# Antibody mutations against the Rhodococcus erythropolis thcB-thcC intergenic protein

The target is the uncharacterized 11.0 kDa protein in the thcB-thcC intergenic region of Rhodococcus erythropolis.

Target sequence: MYRVTIVYNHPADPAAFDEHYSSKHVPLVQQIPSVKRFAAGKCDSLDGNPPSAYALAQLYFESKAEAGQAFASPEGQNAAADVANFASGGVTMLFTDEETVLP

Starting antibody Fv, numbered sequentially along each chain: VH: EVQLVQSGAEVKKPGASVKVSCKASGYTDTKYFMHWVRQAPGQGLEWIGGIVLNGISIVYRRKFQGRVTMTADTSTSTVYMELSSLRSEDTAVYYCARRDALYFLNVWGQGTLVTVSS VL: DVQVTQSPSSLSASVGDRVTITCRSSQSVQNFNFFNSLSWYLHKPGKAPQLLIYEVDKRASGVPDRFSGSGSGTDFTLTISSLQPEDFATYYCMQDYFGLYTFGQGTKVEIK

The two are predicted to dock like this:
């Protein structure tokens, strides 16, 4: 599977981030074509230090080509443009051809 | 070929509002982002915000939030930008532009001169 | 907020000169990030802006090969290898960062 990870940096207003993400952003992401799995969560840490990022989302596609087409679609562009409405700390996208090592 | 045709020049007094239109033709099935960019005399290009033609997503540059409203009429493939509480520094040429799927502005309207004077 | 700064703000040059314009962004550009890209535009008075370079280094359709883009990370360059009479204009870089568009302040290229 081809995995796209969206890493959200710490926003200026976490409560506003959470409200907008759940009520407005998630519905837009759900319209993106060819997404096989969509998961998201707030970051935590195992070492007692503050996590380096605030939240993380993952989108799964059958292939790199399908991910590219999905992000070029109107629905992908709608979701991407909405990021500016809540992610004041910025974002990083990571792209991985994910191999399953242990089911 | 996609063309963007904007409404004509406007003259306004300070404190008024202006509504500029941008009609897309030649490609009818678009849910693409339409952006507004202005240039004041002697100044550079300044992005104002954008709207998808179907109105689902709207984004404004923070500087203009509270004064700008963007709307769309999908039946006519037209987007509108309304700027309120006009000041002399809002005198500019206002352009609409369409974002290509590759995230760059490849199609531009002809521009609309808005003059704000007392 | 993304900040984009161009250098120089103006320059004077002759036909045939090599011209270099630089652009620096506070937000790193990744060439494989679909929502984070840098482009270059040409703007003449009385005309709409024109796309020259997209995705850092790709020429738009119909743009002469004397125009080239380069750079990575936060530092980018537009080069005109041999300036022509029609190239006297103002040039802008622009970063699209997840739908947030930021133009540089522009570089005016004038005839010497």
């Amino acid at each position: 599977m081809y995995r796209v990870t969206i890493v959200y940096n710490h926003p200026a207003d976490p409560a506003a981030f959470d409200e907008h993400y759940s009520s407005k952003h998630v519905p837009l992401v759900q319209q993106i074509p060819s997404v096989k799995r969509f998961a998201a969560g707030k970051c935590d840490s195992l070492d007692g230090n503050p996590p380096s990022a605030y939240a993380l989302a993952q989108l799964y596609f059958e292939s790199k080509a399908e991910a590219g087409q999905a992000f070029a679609s109107p629905e992908g562009q709608n979701a991407a443009a909405d990021v500016a409405n809540f992610a004041s700390g910025g974002v990083t996208m990571l792209f991985t051809d994910e191999e399953t090592v242990l089911p | 070929e996609v063309q963007l045709v904007q409404s004509g020049a406007e003259v306004k007094k300070p404190g008024a509002s202006v509504k500029v239109s941008c009609k897309a033709s030649g490609y009818t099935d678009t849910k693409y982002f339409m952006h507004w960019v202005r240039q004041a005399p002697g100044q550079g290009l300044e992005w104002i915000g954008g709207i998808v033609l179907n109105g689902i997503s709207i984004v404004y540059r923070r500087k203009f939030q509270g004064r700008v409203t963007m709307t769309a009429d999908t039946s006519t493939s037209t987007v509108y930008m309304e700027l309120s509480s006009l000041r002399s520094e809002d005198t500019a040429v206002y352009y609409c532009a369409r974002r290509d799927a590759l995230y760059f502005l490849n199609v531009w309207g002809q521009g609309t001169l808005v003059t704000v004077s007392s | 907020d993304v900040q984009v700064t161009q250098s120089p703000s103006s320059l004077s040059a002759s036909v045939g000169d090599r011209v270099t314009i630089t652009c620096r962004s506070s937000q790193s550009v990744q060439n494989f990030n679909f929502f984070n890209s840098l482009s270059w535009y040409l703007h003449k008075p009385g005309k709409a802006p024109q796309l020259l370079i997209y995705e850092v280094d790709k020429r738009a359709s119909g743009v002469p090969d004397r125009f080239s883009g380069s750079g990575s990370g936060t530092d980018f360059t537009l080069t005109i290898s041999s300036l022509q009479p029609e190239d006297f204009a103002t040039y802008y870089c622009m970063q699209d960062y997840f739908g947030l568009y930021t133009f540089g302040q522009g570089t005016k290229v004038e005839i010497k």

All structures and effects on binding described here come from computation, not from experiments.

## Heavy L105->F

Heavy L105, in CDR-H3, has no consistent contact with the target. With phenylalanine here, the design ranks lower than the start. The complex cannot be modelled with confidence, so contacts offer no explanation, though the larger ring may disturb the antibody's own packing.

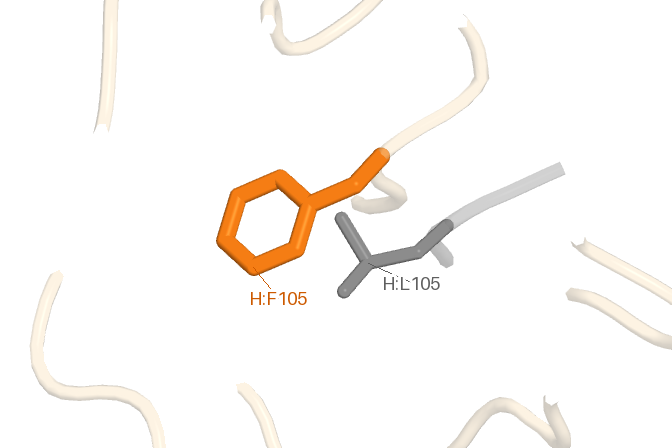
Heavy L105->F, with the old side chain in gray and the new in orange; target residues, blue in close-ups, are too distant to appear here. Here and below, any dashes link polar atoms that lie close in one sampled model; the text counts only contacts that most of the models share.

## Light F35->L

In CDR-L1, light F35 lies against target F71, G76, A80 and M93. Predicted binding is weaker with leucine, so the starting design stays. No reliable placement emerges for the mutant, but leucine is plausibly too small to cover this broad nonpolar patch.

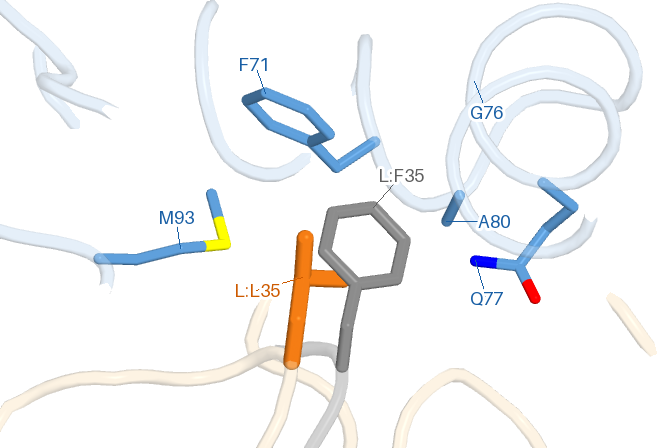
Light F35->L beside target F71, G76, Q77, A80 and M93.

## Heavy S57->T

Heavy S57, in CDR-H2, rests on target N78 and hydrogen-bonds to its backbone. Predicted affinity increases with threonine, making this the best design so far. Heavy T57 keeps those contacts, adds a hydrogen bond to the target N78 side chain and reaches target A81 and D82. Its extra methyl group probably improves the fit against the helix while the hydroxyl remains available for bonding.

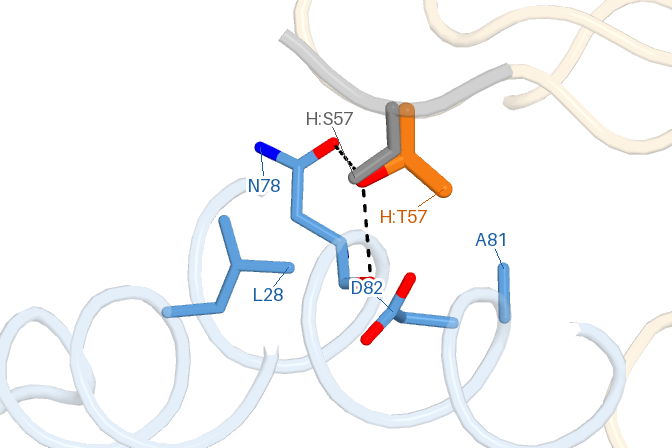
Heavy S57->T with target L28, N78, A81 and D82.

## Light G99->S

Light G99 sits in CDR-L3 without a stable target contact. The serine design ranks higher and is carried forward. Light S99 now meets target A81, suggesting that a small side chain fills space that glycine leaves empty. It may also make the loop less flexible.

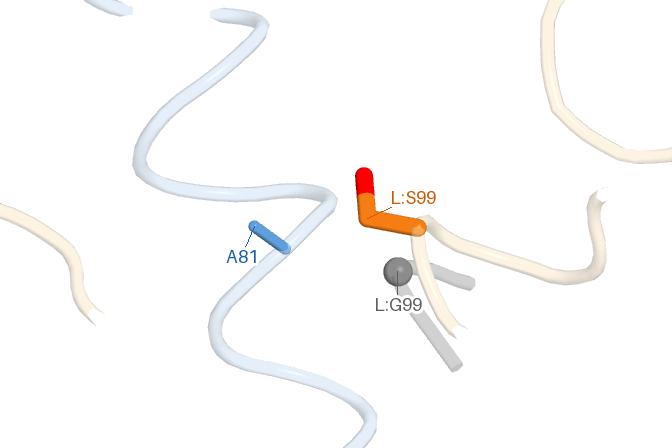
Light G99->S next to target A81.

## Light F34->L

In the best design so far, light F34 of CDR-L1 contacts target F71 and A72. Predicted affinity decreases with leucine, and phenylalanine is kept. Light L34 finds no lasting contact, and heavy R99 loses its hydrogen bond to target Q77. The ring's reach and flat face seem to matter more than hydrophobicity alone.

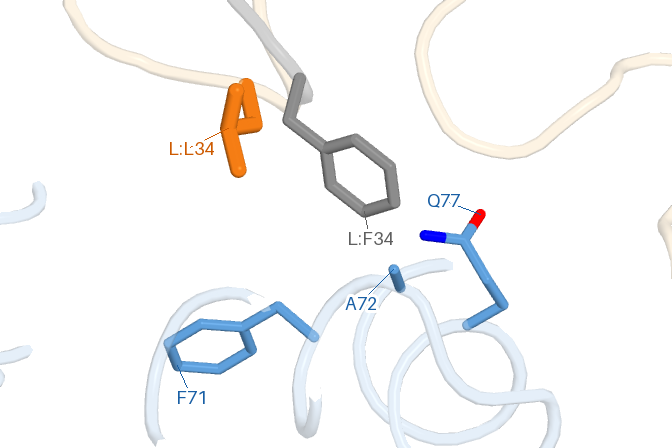
Light F34->L with target F71, A72 and Q77.

## Heavy L102->Y

Heavy L102, in CDR-H3, makes no regular contact with the target at this stage. Tyrosine leaves predicted binding about the same and is not adopted. Neighboring heavy A101 and Y103 gain contacts with target A72 and Q77, respectively. The new ring itself stays unengaged, which may be why it adds little.

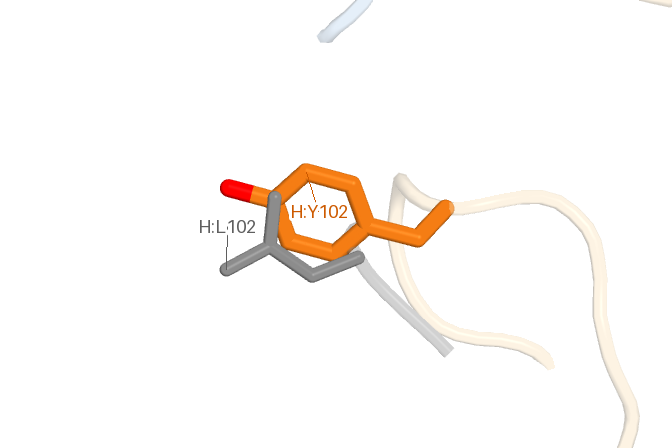
Heavy L102->Y, with no target residue near enough to draw.

## Heavy T57->N

Heavy T57 currently touches target A81 and hydrogen-bonds to the backbone of target N78. The asparagine design ranks lower, so threonine stays. Heavy N57 preserves the backbone bond but leans on target N78 instead of A81, and light L100 comes away from target A84. Serine, threonine and asparagine all make this bond, so threonine's advantage likely lies in its compact, branched shape.

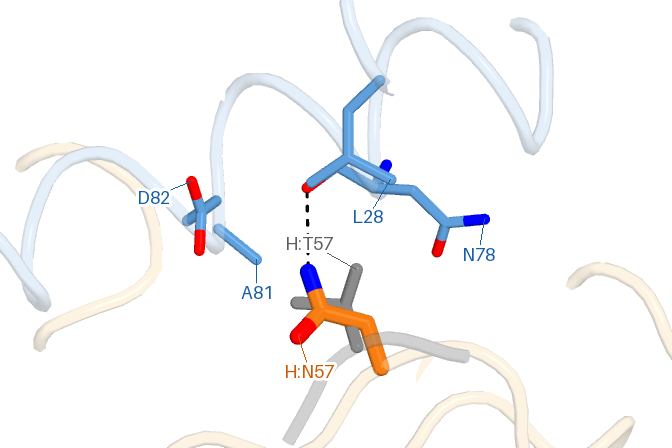
Heavy T57->N among target L28, N78, A81 and D82.

## Light L100->Y

Light L100, in CDR-L3, sits against target A84. The ranking is essentially unchanged with tyrosine, and leucine is retained. Light Y100 has no persistent contact and heavy T57 loses its bond to the target backbone, while heavy K31 bonds to target N78 and heavy Y32 meets target P74. These gains and losses may cancel.

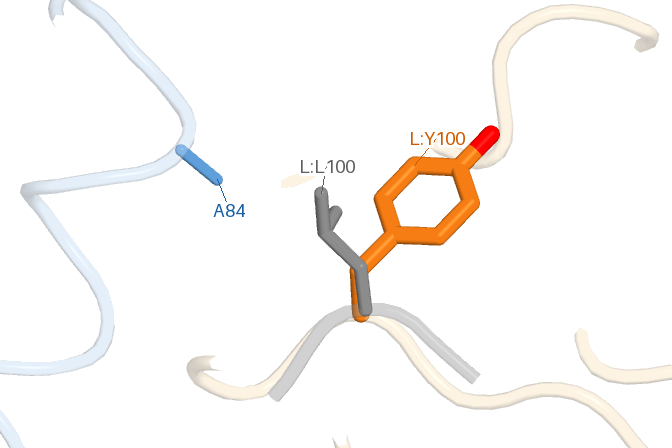
Light L100->Y near target A84.

## Light F32->K / light F98->Y / light S99->V

Light F32, in CDR-L1, covers target M93 and F95. In CDR-L3, light F98 contacts target V83, V91 and M93, and light S99 touches target A81. Together the mutations give weaker predicted binding, and none is kept.

Light Y98 and V99 hold the same partners as before, but light K32 only grazes target F95. Light F35 also loses target M93, and heavy R99 loses its bond to target Q77. A charge or hydroxyl near nonpolar residues could be costly, as could valine's bulk, but their effects cannot be separated here.

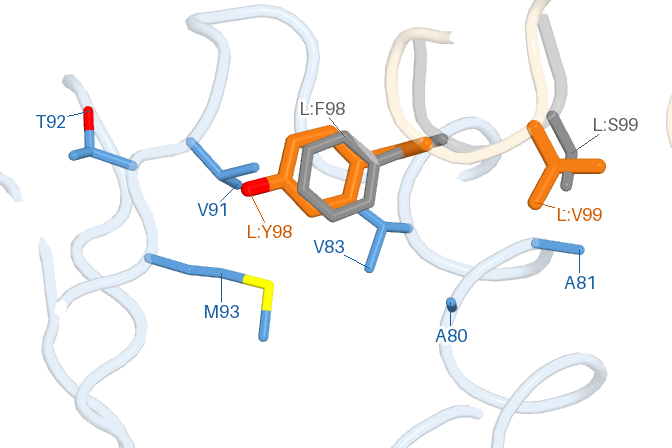
Light F98->Y / light S99->V with target A80, A81, V83, V91, T92 and M93.

## Light F32->I

Light F32, lying on target M93 and F95, now changes alone. Predicted affinity holds about level, and the best design so far stands. Isoleucine keeps only target F95, while heavy K31 gains target S73 and Q77 and some contacts elsewhere disappear. An aromatic ring appears dispensable at this position.

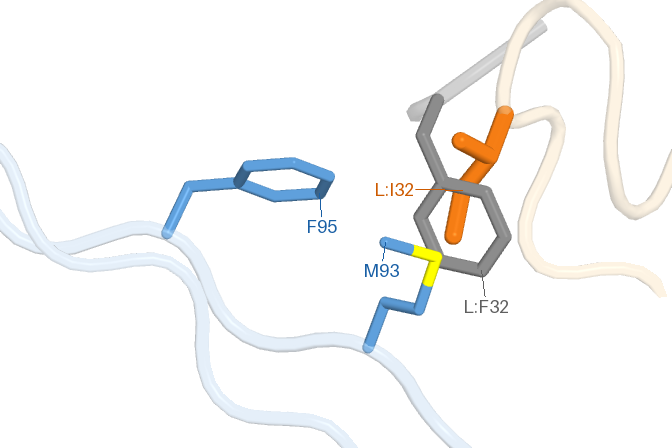
Light F32->I beside target M93 and F95.

## Heavy F33->W / heavy A101->G / light F98->L

Heavy F33, in CDR-H1, rests on target A81, while heavy A101, in CDR-H3, has no stable contact in the current model. Light F98 spans target V83, V91 and M93. Predicted binding is stronger with this combination, which becomes the best design so far.

Heavy W33 stays on target A81, heavy G101 brushes target Q77, and light L98 keeps only target V83. Elsewhere, heavy I56 gains target L28, heavy L102 gains target A72, and light F34 gains target A67. Heavy T57 and light Y97 lose their hydrogen bonds to the target backbone. Redistributing bulk may let the loops settle better, though no single mutation can be credited.

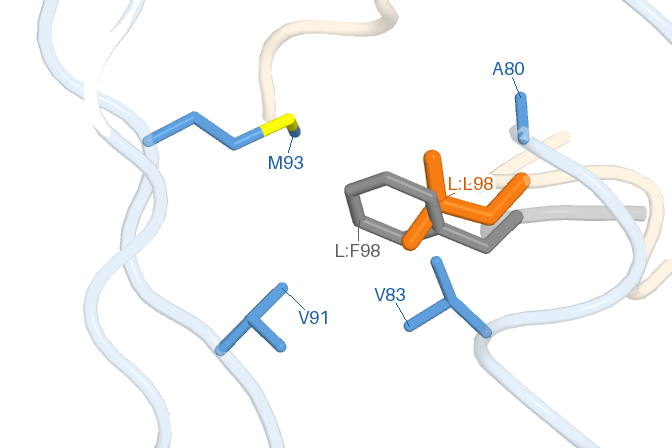
Light F98->L with target A80, V83, V91 and M93.

## Heavy V52->N

Heavy V52, in CDR-H2, makes only glancing contact with target N78. With asparagine, predicted affinity decreases, so valine remains. Heavy N52 nevertheless presses against target N78 and hydrogen-bonds to it, and heavy W33 gains contacts, while light F34 loses target F95. The new bond may not repay the cost of taking an amide out of water.

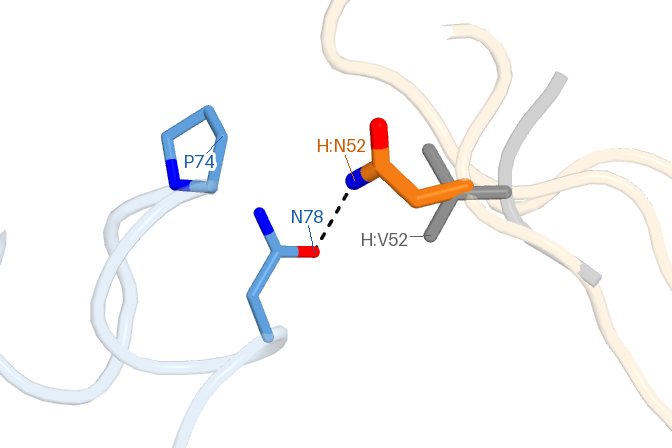
Heavy V52->N near target P74 and N78.

## Heavy W33->F / heavy T57->I / light F32->Y

Heavy W33 contacts target A81, heavy T57 lies against target N78 and D82, and light F32 now just skims target M93. This design ranks far lower and is dropped.

Heavy F33 still meets target A81, but heavy I57 keeps only target N78, and light Y32 moves to target K64. Heavy I56 loses target L28, and the heavy I58 backbone loses its bond to target N85. A loosened CDR-H2 is a plausible cause, although none of the mutations is isolated.

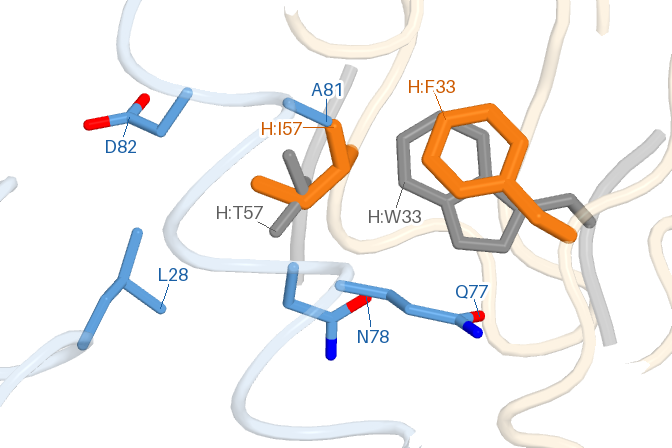
Heavy W33->F / heavy T57->I with target L28, Q77, N78, A81 and D82.

## Heavy V52->T

Threonine is close in shape to heavy V52, which lightly touches target N78. Predicted binding is weaker, and valine again stays. Heavy T52 makes the same faint contact, but the antibody shifts on the target, and heavy I56, T57 and I58 lose target L28, D82 and N85, respectively. Taken with the asparagine result, this suggests that the position suits a nonpolar side chain.

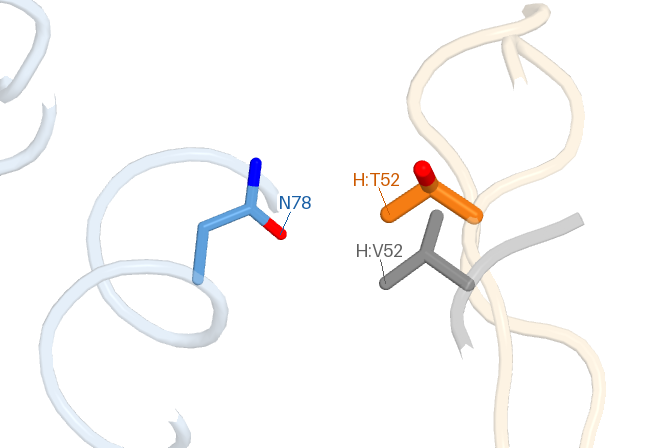
Heavy V52->T next to target N78.

## Light F32->D

Light F32 has only a marginal contact with target M93 in the best design so far. The aspartate design ranks about the same and is not carried forward. Light D32 just reaches target F95, while light F34 trades target A67 and F95 for A72 and Q77. The position is probably exposed enough to tolerate a charge.

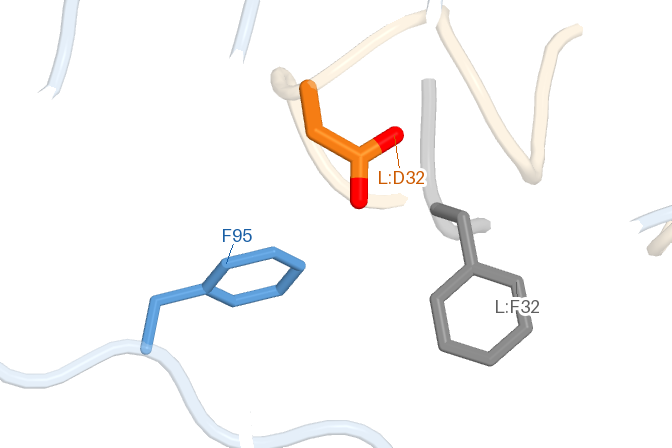
Light F32->D near target F95, with the previous antibody superimposed on the new pose.

## Light Y97->L

Light Y97, in CDR-L3, now only grazes target V91. Predicted affinity hardly changes with leucine, so tyrosine is kept. Light L97 has no regular target contact, heavy R99 loses its bond to target Q77, and heavy L102 moves against that residue. The tyrosine apparently contributes little by this stage.

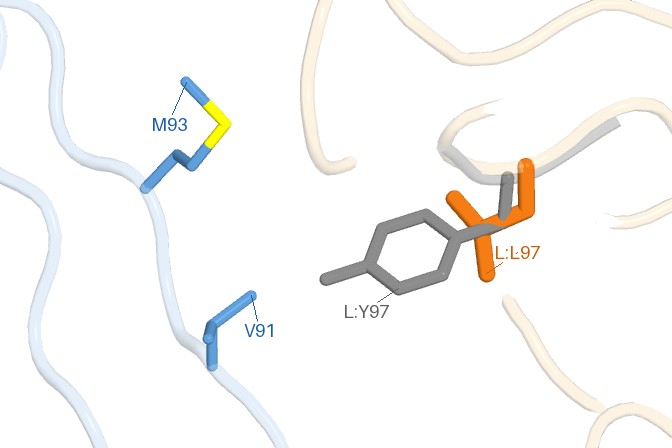
Light Y97->L beside target V91 and M93.

## Heavy F33->W / heavy S57->T / heavy A101->G / light F98->L / light G99->S

The best design overall carries these five mutations and ranks far higher than the start. Its interface is predicted with moderate confidence.

Final sequence: VH: EVQLVQSGAEVKKPGASVKVSCKASGYTDTKYWMHWVRQAPGQGLEWIGGIVLNGITIVYRRKFQGRVTMTADTSTSTVYMELSSLRSEDTAVYYCARRDGLYFLNVWGQGTLVTVSS VL: DVQVTQSPSSLSASVGDRVTITCRSSQSVQNFNFFNSLSWYLHKPGKAPQLLIYEVDKRASGVPDRFSGSGSGTDFTLTISSLQPEDFATYYCMQDYLSLYTFGQGTKVEIK

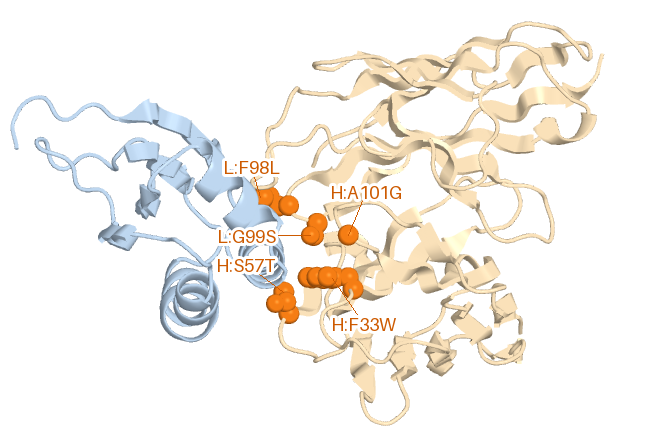
The final complex, with the target in pale blue, the antibody in pale orange and the side chains that differ from the start as orange spheres.

## What the predictions favor

The predictions favor close packing along the target's alanine-rich helical stretch from P74 to N85. Heavy W33 and light S99 meet target A81, while light L98 and L100 cover target V83 and A84. The individually supported gains are small additions: threonine at heavy 57 and serine at light 99. Polar links accompany this packing, with a salt bridge from heavy K31 to target E75 and hydrogen bonds from heavy R99 to target Q77 and from the heavy I58 backbone to target N85, though these residues are not tested by mutation.

In CDR-L1, the models prefer phenylalanine at light 34, which ends up against target Y2, A67, G68 and F95. The same holds at light 35 in the starting design, although that ring is not among the final contacts. Light 32, 97 and 100 and heavy 102 accept the single substitutions tried without predicted benefit.

The predictions argue against leucine at light 34 or 35, phenylalanine at heavy 105 and asparagine at heavy 57. They also disfavor polar replacements for heavy V52, even one that adds a hydrogen bond to the target.